# Maturing a Nanobody Against an Integron Cassette Protein, One Mutation at a Time

The target is an integron cassette protein from bacteria, and the chain shown may be only one domain of it. Integrons are genetic elements that capture and express small mobile gene cassettes. The binder is a nanobody, a single antibody domain that usually recognizes its target through three loops, CDR1, CDR2 and CDR3.

Target sequence: MNSKKPGASISPVEVVQIFGDGLQIRTHQGEFFLSYDDFPWFLDAPVGALRNVEEPAPGHFHWPELDVDLTDEMLAHPERFPLKSRL

Starting binder sequence: QVQLVESGGGLVQPRGSLRLSCAASGFTIRYAIVSWYRQAPGKEREMVSTIRIRRGITNYSDSVKGRFTISRDNAKNTVYLHMNSLKPEDTAVYYCNADKGFRNPWGQGTQVTVSS

The predicted pose of the binder on its target:
């Protein structure tokens, strides 16, 4: 079988560490700190759900237990994607 | 497929009440930020209320504060907007939006009309 079909994930995206104010993730492009201020979907999520991240397509990341979808651009440039909440 | 459906709009008299529903399918709202917006004829769409579902943290525009209440029911995958003390200026199409990061689905809207 000479197919180059990937498994469930096509890259080794992983959550490196979880801090009180955010999480550090590693992607093909490097490591990123995702603060809960910029990425509020992760605040108070279970550790197992936070660690369960996939890259179903290059530069597209999905947390299946949270139904959160992020892109490379959002990780590197959260200022381009301001939260719609006016809190 | 990912979908939001608003319901519960209608014609109501001033000082009346309505409850709008925003039902999600194809995804969980549990970790989302869900907002209600409204758009009156000839006006720009404006945010009415928002809820960070996980924490239950809510916010309201000044024009509805004290009259409207946003709530969620995670078991039904649904967000509500309880509207009380309705005024003619509340007449608009009401939309819900779920912020899940890259994908931010919108509902089709539900019409609320407060008779003058």
């Amino acid at each position: 079988m000479n197919s180059k079909k990937p498994g469930a994930s096509i890259s080794p995206v992983e959550v490196v560490q979880i801090f009180g104010d955010g999480l550090q993730i590693r992607t093909h492009q490097g490591e990123f700190f995702l603060s809960y201020d910029d990425f509020p979907w992760f605040l108070d999520a279970p550790v197992g759900a936070l660690r369960n991240v996939e890259e179903p397509a290059p530069g597209h990341f999905h947390w299946p237990e949270l139904d959160v979808d992020l892109t490379d651009e959002m990780l590197a440039h959260p200022e381009r994607f301001p939260l719609k909440s006016r809190l | 497929q990912v979908q939001l459906v608003e319901s519960g709009g209608g014609l109501v008299q001033p000082r009346g009440s309505l409850r709008l529903s925003c039902a999600a399918s194809g995804f969980t709202i549990r970790y989302a930020i869900v907002s209600w917006y409204r758009q009156a004829p000839g006006k720009e769409r404006e945010m009415v209320s928002t809820i960070r579902i996980r924490r239950g943290i809510t916010n309201y525009s000044d024009s509805v504060k004290g009259r409207f209440t946003i709530s969620r029911d995670n078991a039904k995958n649904t967000v509500y907007l309880h509207m009380n003390s309705l005024k003619p200026e509340d007449t608009a199409v009401y939309y819900c939006n779920a912020d899940k990061g890259f994908r931010n689905p919108w509902g089709q809207g539900t019409q609320v009309t407060v008779s003058s």

Residue numbers run sequentially along each chain as shown, not by an antibody numbering scheme. Every structure and every outcome here was computed; nothing was measured in an assay.

The site centers on a target strand, D67 to T71. Around it lie the loop from L43 to P46, the loop from P82 to S85, and the helix residues P40, W41 and M74. The surface is mixed: D44, D67 and D69 are acidic, K84 is basic, and W41, P46 and L66 offer nonpolar surface. In the starting model, CDR1 and CDR3 met the strand, while CDR2 reached toward D44.

Each step tested one or two mutations on the template, meaning the best binder so far. A variant became the new template only if it was predicted to bind better.

## Step 1: G101→A

For G101→A, the model expected binding to fall sharply, so the starting binder remained the template. G101 sits in CDR3, where it lay close to the target's W41, D69, L70 and M74 while making only slight contact with them. The alanine variant had no reliably predicted placement, so its new contacts cannot be read. Alanine adds just one methyl group, and the likeliest inference is that this crowded spot had little room for it.

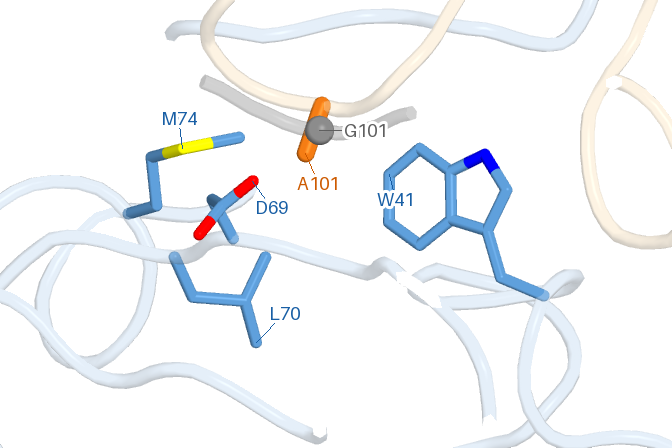
G101→A in CDR3 near the target's W41, D69, L70 and M74, with the old side chain in gray, the new one in orange and target residues in blue. These views use one predicted model apiece and draw its polar contacts as dashes; the text counts only contacts that most of the models share.

## Step 2: G101→S

On this prediction, G101→S would make binding much weaker, and the template again stayed as it was. The serine had only faint contact with the target's W41 and D69. Elsewhere, the binder's D99 lost its backbone hydrogen bond to W41, and T28 no longer packed against D67. New contacts from R52 to P40 and from F102 to F39 and W41 did not make up for this in the prediction. Serine is small but still larger than glycine, which again suggests a shortage of space.

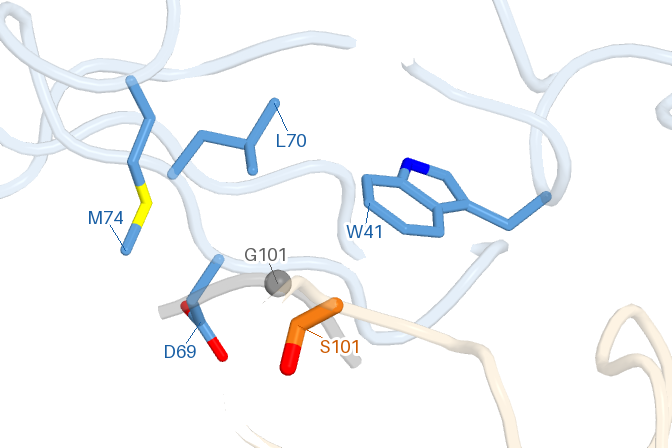
G101→S in CDR3 beside the target's W41, D69, L70 and M74.

## Step 3: F27→M

With the F27→M variant adopted, the binder was predicted to bind the target more tightly, and M27 entered the template. Position 27 is in CDR1. The phenylalanine had packed against the target's D67, whereas the methionine only grazed it. The larger changes were in CDR3: the binder's K100 shifted its salt bridge from D69 to D67, and R103 formed salt bridges with both aspartates. That extra charge pairing may have contributed, but M27's own contacts do not explain the predicted gain.

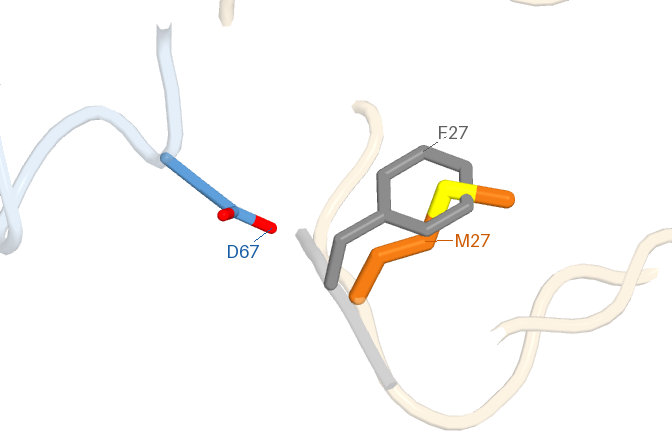
F27→M in CDR1 next to the target's D67.

## Step 4: I53→V and F102→H

Entry note: the variant carrying I53→V and F102→H was predicted to bind the target more tightly than the template, and both mutations were carried forward. I53, in CDR2, had no steady contact with the target, and neither did V53. F102, in CDR3, had packed against the target's H60, D69, T71 and M74. H102 kept the packing on D69 and T71, along with the paired backbone hydrogen bonding to D69, but gave up H60 and M74. Histidine is smaller and more polar than phenylalanine, which may suit this partly acidic patch. Still, the contacts do not account for the predicted gain, and the two mutations were not separated.

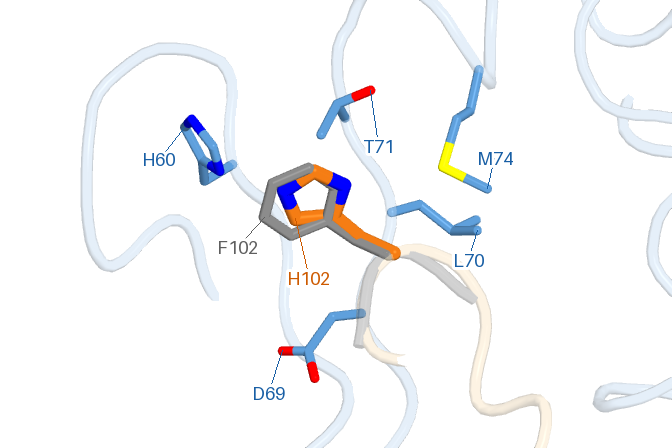
F102→H in CDR3 facing the target's H60, D69, L70, T71 and M74.

## Step 5: Y31→E and N97→G

For Y31→E with N97→G, the model expected binding to fall sharply, and neither mutation was kept. Y31, in CDR1, had packed against the target's A45, P46 and L66; E31 held on to L66 alone. At position 97 in CDR3, both asparagine and glycine made only slight contact with K84. The binder's D99 also lost its backbone bond to W41, and K100 lost its backbone pairing with D69. A charged glutamate is a poor substitute for an aromatic ring against nonpolar residues, a likely factor here, although N97→G cannot be ruled out.

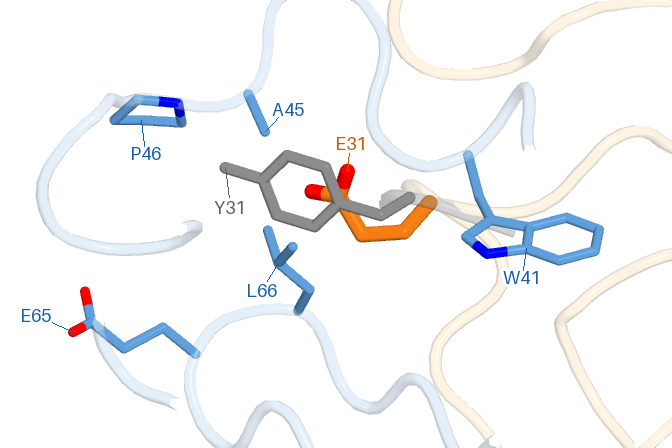
Y31→E in CDR1 near the target's W41, A45, P46, E65 and L66.

## Step 6: I33→E and R103→Q

On this prediction, I33→E together with R103→Q would make binding much weaker, so the template was unchanged. I33, in CDR1, had packed against the target's P40. E33 instead formed a hydrogen bond with S85, while the binder's M47 lost its packing there. In CDR3, R103 had made salt bridges with D67 and D69, but the uncharged Q103 had only light contact with D69. The plainest inference is that placing a charge where a nonpolar side chain had met proline was unfavorable. The pair was tested together, so the blame cannot be assigned firmly.

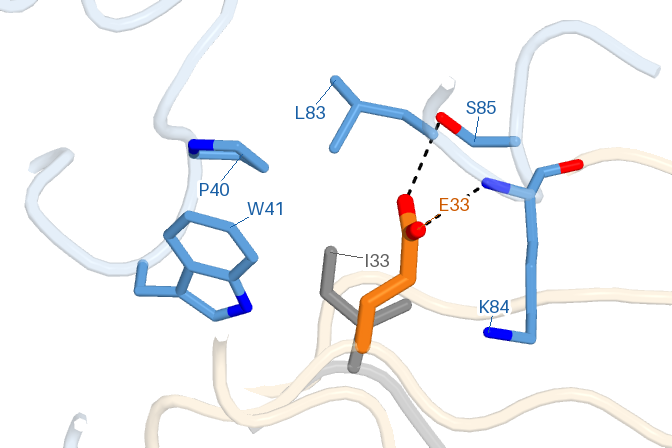
I33→E in CDR1 near the target's P40, W41, L83, K84 and S85.

## Step 7: K100→P

With the K100→P variant adopted, the binder was predicted to bind the target far more loosely, and K100 was retained. This CDR3 lysine had been busy: it made a salt bridge and a hydrogen bond to the target's D67, and its backbone paired with D69. For P100, no trustworthy placement was predicted. Proline has no positive charge and lacks the backbone N–H of other residues, so it was probably unable to replace this combination of contacts.

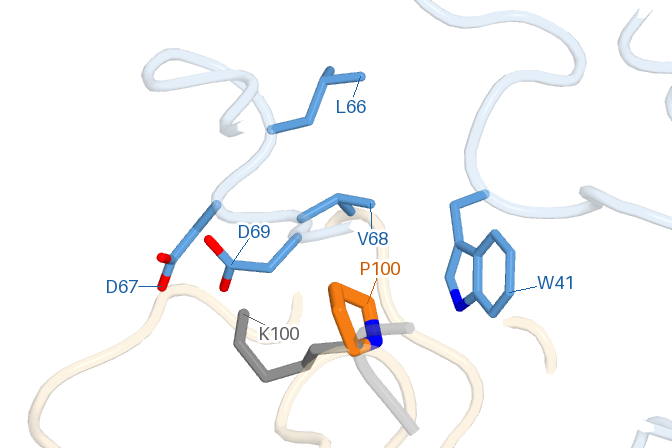
K100→P in CDR3, laid onto the earlier design's pose, with the target's W41, L66, D67, V68 and D69.

## Step 8: H102→P

Entry note: the H102→P variant was predicted to bind the target far less tightly than the template, which therefore kept H102. That CDR3 histidine had paired with the target's D69 through its backbone and packed against D69 and T71. The model gave no dependable placement for P102. As proline lacks a backbone N–H and stiffens the chain, loss of the backbone pairing is a reasonable inference.

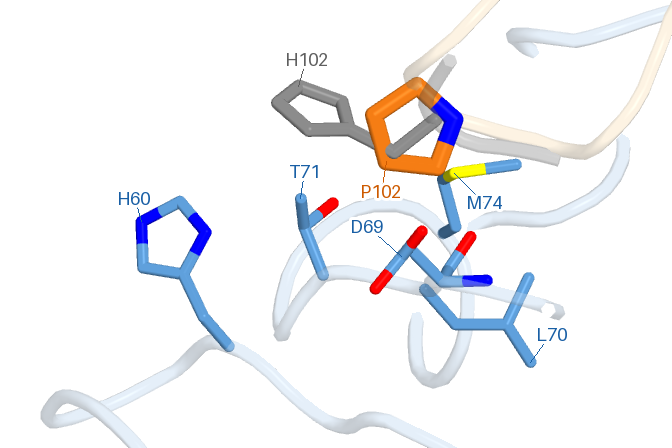
H102→P in CDR3 near the target's H60, D69, L70, T71 and M74.

## Step 9: R52→H and G101→D

For R52→H with G101→D, the model expected binding to fall sharply, and the template was left alone. R52, in CDR2, had packed against the target's P40, and G101 lay close to W41, D69, L70 and M74. The variant's placement was too uncertain to show what either new side chain did. D101 would bring both bulk and negative charge toward a site that already contains D69, so crowding and repulsion are both plausible. The contribution of R52→H remains unknown.

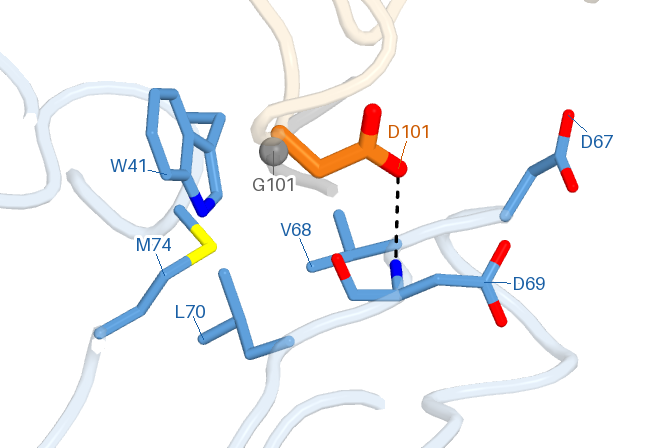
G101→D in CDR3 near the target's W41, D67, V68, D69, L70 and M74.

## Step 10: M27→F and R103→V

On this prediction, M27→F with R103→V would make binding no different, so the template kept M27 and R103. F27 packed against the target's D67 once more. V103 packed against D69 but lost the arginine's salt bridges to D67 and D69, while the binder's K100 moved its own salt bridge back to D69. The exchange of contacts may have balanced out, but with two mutations made together, that is only a guess.

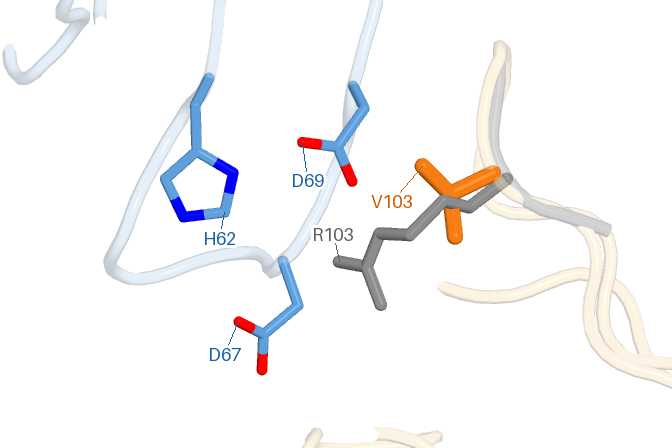
R103→V in CDR3 near the target's H62, D67 and D69.

## Step 11: T28→S

With the T28→S variant adopted, the binder was predicted to bind the target more loosely, so T28 stayed. In CDR1, both threonine and serine made a backbone hydrogen bond to the target's D67. Only threonine also packed against it. Serine lacks threonine's methyl group, and the lost packing may explain the predicted drop.

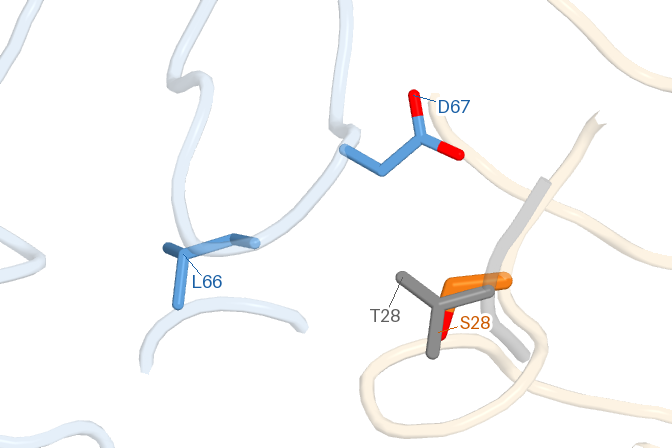
T28→S in CDR1 beside the target's L66 and D67.

## Step 12: R54→G and R103→M

Entry note: the variant with R54→G and R103→M was predicted to bind the target far less tightly than the template, and neither mutation was kept. R54, in CDR2, had used its side chain to hydrogen-bond to the backbone of the target's D44. G54 has no side chain to do so and hardly met D44, although the neighboring R55 gained a backbone hydrogen bond there. In CDR3, M103 packed against D69 but lost the salt bridges to D67 and D69. Loss of the R54 side chain is a likely contributor, not a proven one.

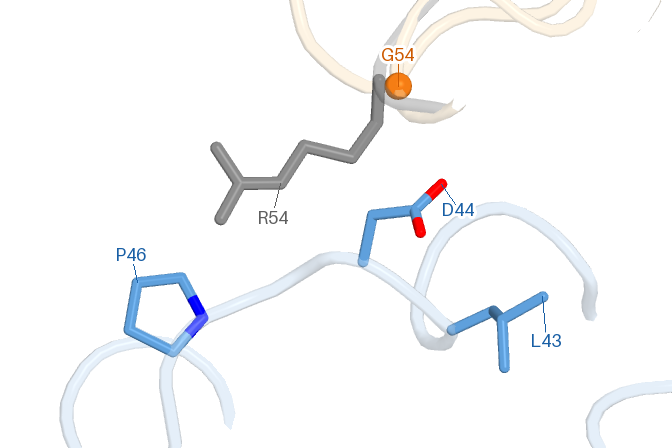
R54→G in CDR2 near the target's L43, D44 and P46.

## Step 13: R54→F and D99→Y

For R54→F with D99→Y, the model expected binding to fall, and the template did not change. F54 still packed against the target's D44 but lost the arginine's hydrogen bond. In CDR3, Y99 preserved both the backbone hydrogen bond to W41 and the packing against it. Around them, M47 and T50 lost contact with S85, and K100 gave up its backbone pairing with D69 for contacts with W41 and L66. Phenylalanine cannot replace arginine's polar bonding, which may be part of the reason, but the two mutations were not tested apart.

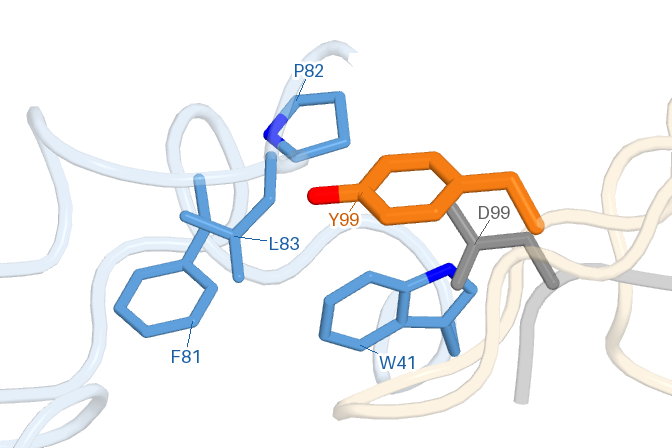
D99→Y in CDR3 near the target's W41, F81, P82 and L83.

## Step 14: R103→F

On this prediction, R103→F would make binding no different, so R103 remained in the template. The CDR3 arginine's salt bridges with the target's D67 and D69 disappeared, and F103 made only light contact with D69. Tested alone, this mutation suggests that those salt bridges added little to predicted binding, perhaps because K100 still supplied positive charge nearby.

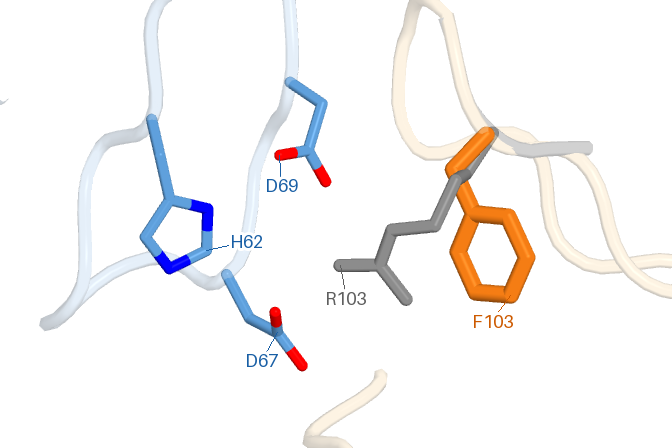
R103→F in CDR3 near the target's H62, D67 and D69.

## Step 15: I57→S and D99→E

With the I57→S and D99→E variant adopted, the binder was predicted to bind the target more tightly, and both mutations joined the template. Neither I57 nor S57, in CDR2, had a steady target contact. In CDR3, E99 kept the backbone hydrogen bond to W41 and gained a salt bridge with K84, hydrogen bonds to S85 and the K84 backbone, and packing on L83 and K84. Glutamate is longer than aspartate while carrying the same charge, so better reach toward basic K84 is a sensible inference. I57→S may also have played a part.

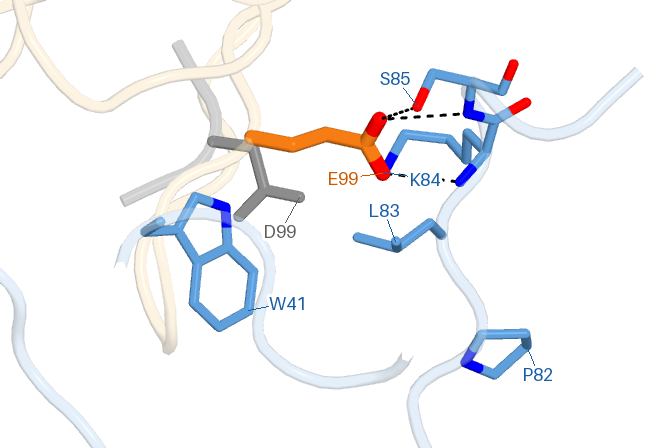
D99→E in CDR3 near the target's W41, P82, L83, K84 and S85.

## Step 16: G101→S and R103→H

Entry note: the variant with G101→S and R103→H was predicted to bind the target far less tightly than the template, which stayed as it was. S101 again lay near the target's W41, D69, L70 and M74 with little real contact. H103 packed against M74 and F81 in place of the arginine's salt bridges to D67 and D69. The binder also lost E99's backbone bond to W41 and R54's bond to D44. Crowding by S101 is the likelier cause, since the same serine had fared badly alone in an earlier template, but R103→H may have added to it.

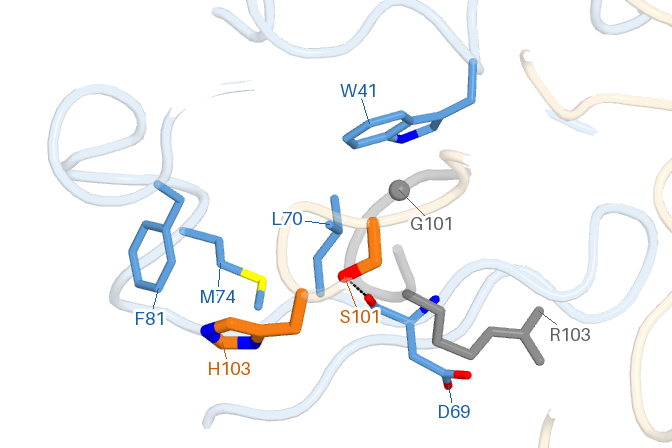
G101→S and R103→H in CDR3, with the old binder laid onto the new pose, near the target's W41, D69, L70, M74 and F81.

## The final binder

The best binder was the template from step 15, carrying F27→M, I53→V, I57→S, D99→E and F102→H. It was predicted to bind far better than the starting binder, with a confidently modelled interface.

Final binder sequence: QVQLVESGGGLVQPRGSLRLSCAASGMTIRYAIVSWYRQAPGKEREMVSTIRVRRGSTNYSDSVKGRFTISRDNAKNTVYLHMNSLKPEDTAVYYCNAEKGHRNPWGQGTQVTVSS

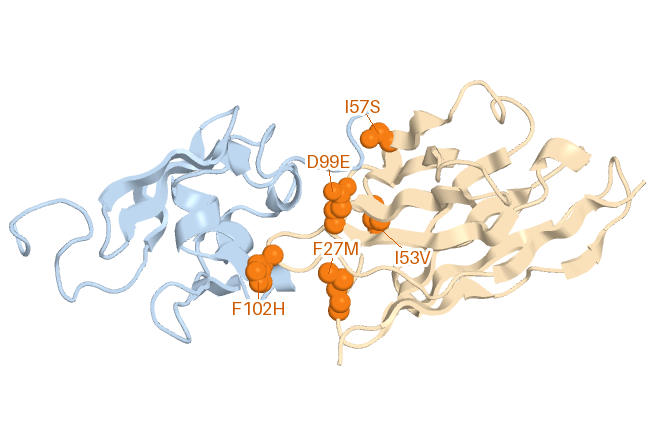
The whole final complex, with the target in pale blue, the binder in pale orange and the side chains that differ from the start as orange spheres.

## What this target wants from a binder

The predictions favor a CDR3 that fits closely along the target's acidic strand. Position 100 needs a lysine for D67, and proline should be avoided both there and at 102, where the backbone pairs with D69. Histidine at 102 was favored over phenylalanine, though only alongside I53→V. Position 101 should stay glycine: alanine and serine each fared far worse alone, and aspartate did so in a pair. At 99, an acidic side chain long enough to reach K84 looks best, although glutamate's gain came together with I57→S.

Around that core, the predictions favor a nonpolar residue at 33 facing P40, and an aromatic one at 31 facing A45, P46 and L66. Glutamate is best avoided at both, with the caution that each was tested in a pair. Threonine is preferred to serine at 28, and arginine at 54 appears useful for bonding to D44. Position 27 accepts methionine, and phenylalanine may do nearly as well. Position 103 is more forgiving: arginine can pair with D67 and D69, yet phenylalanine was predicted to serve about equally well.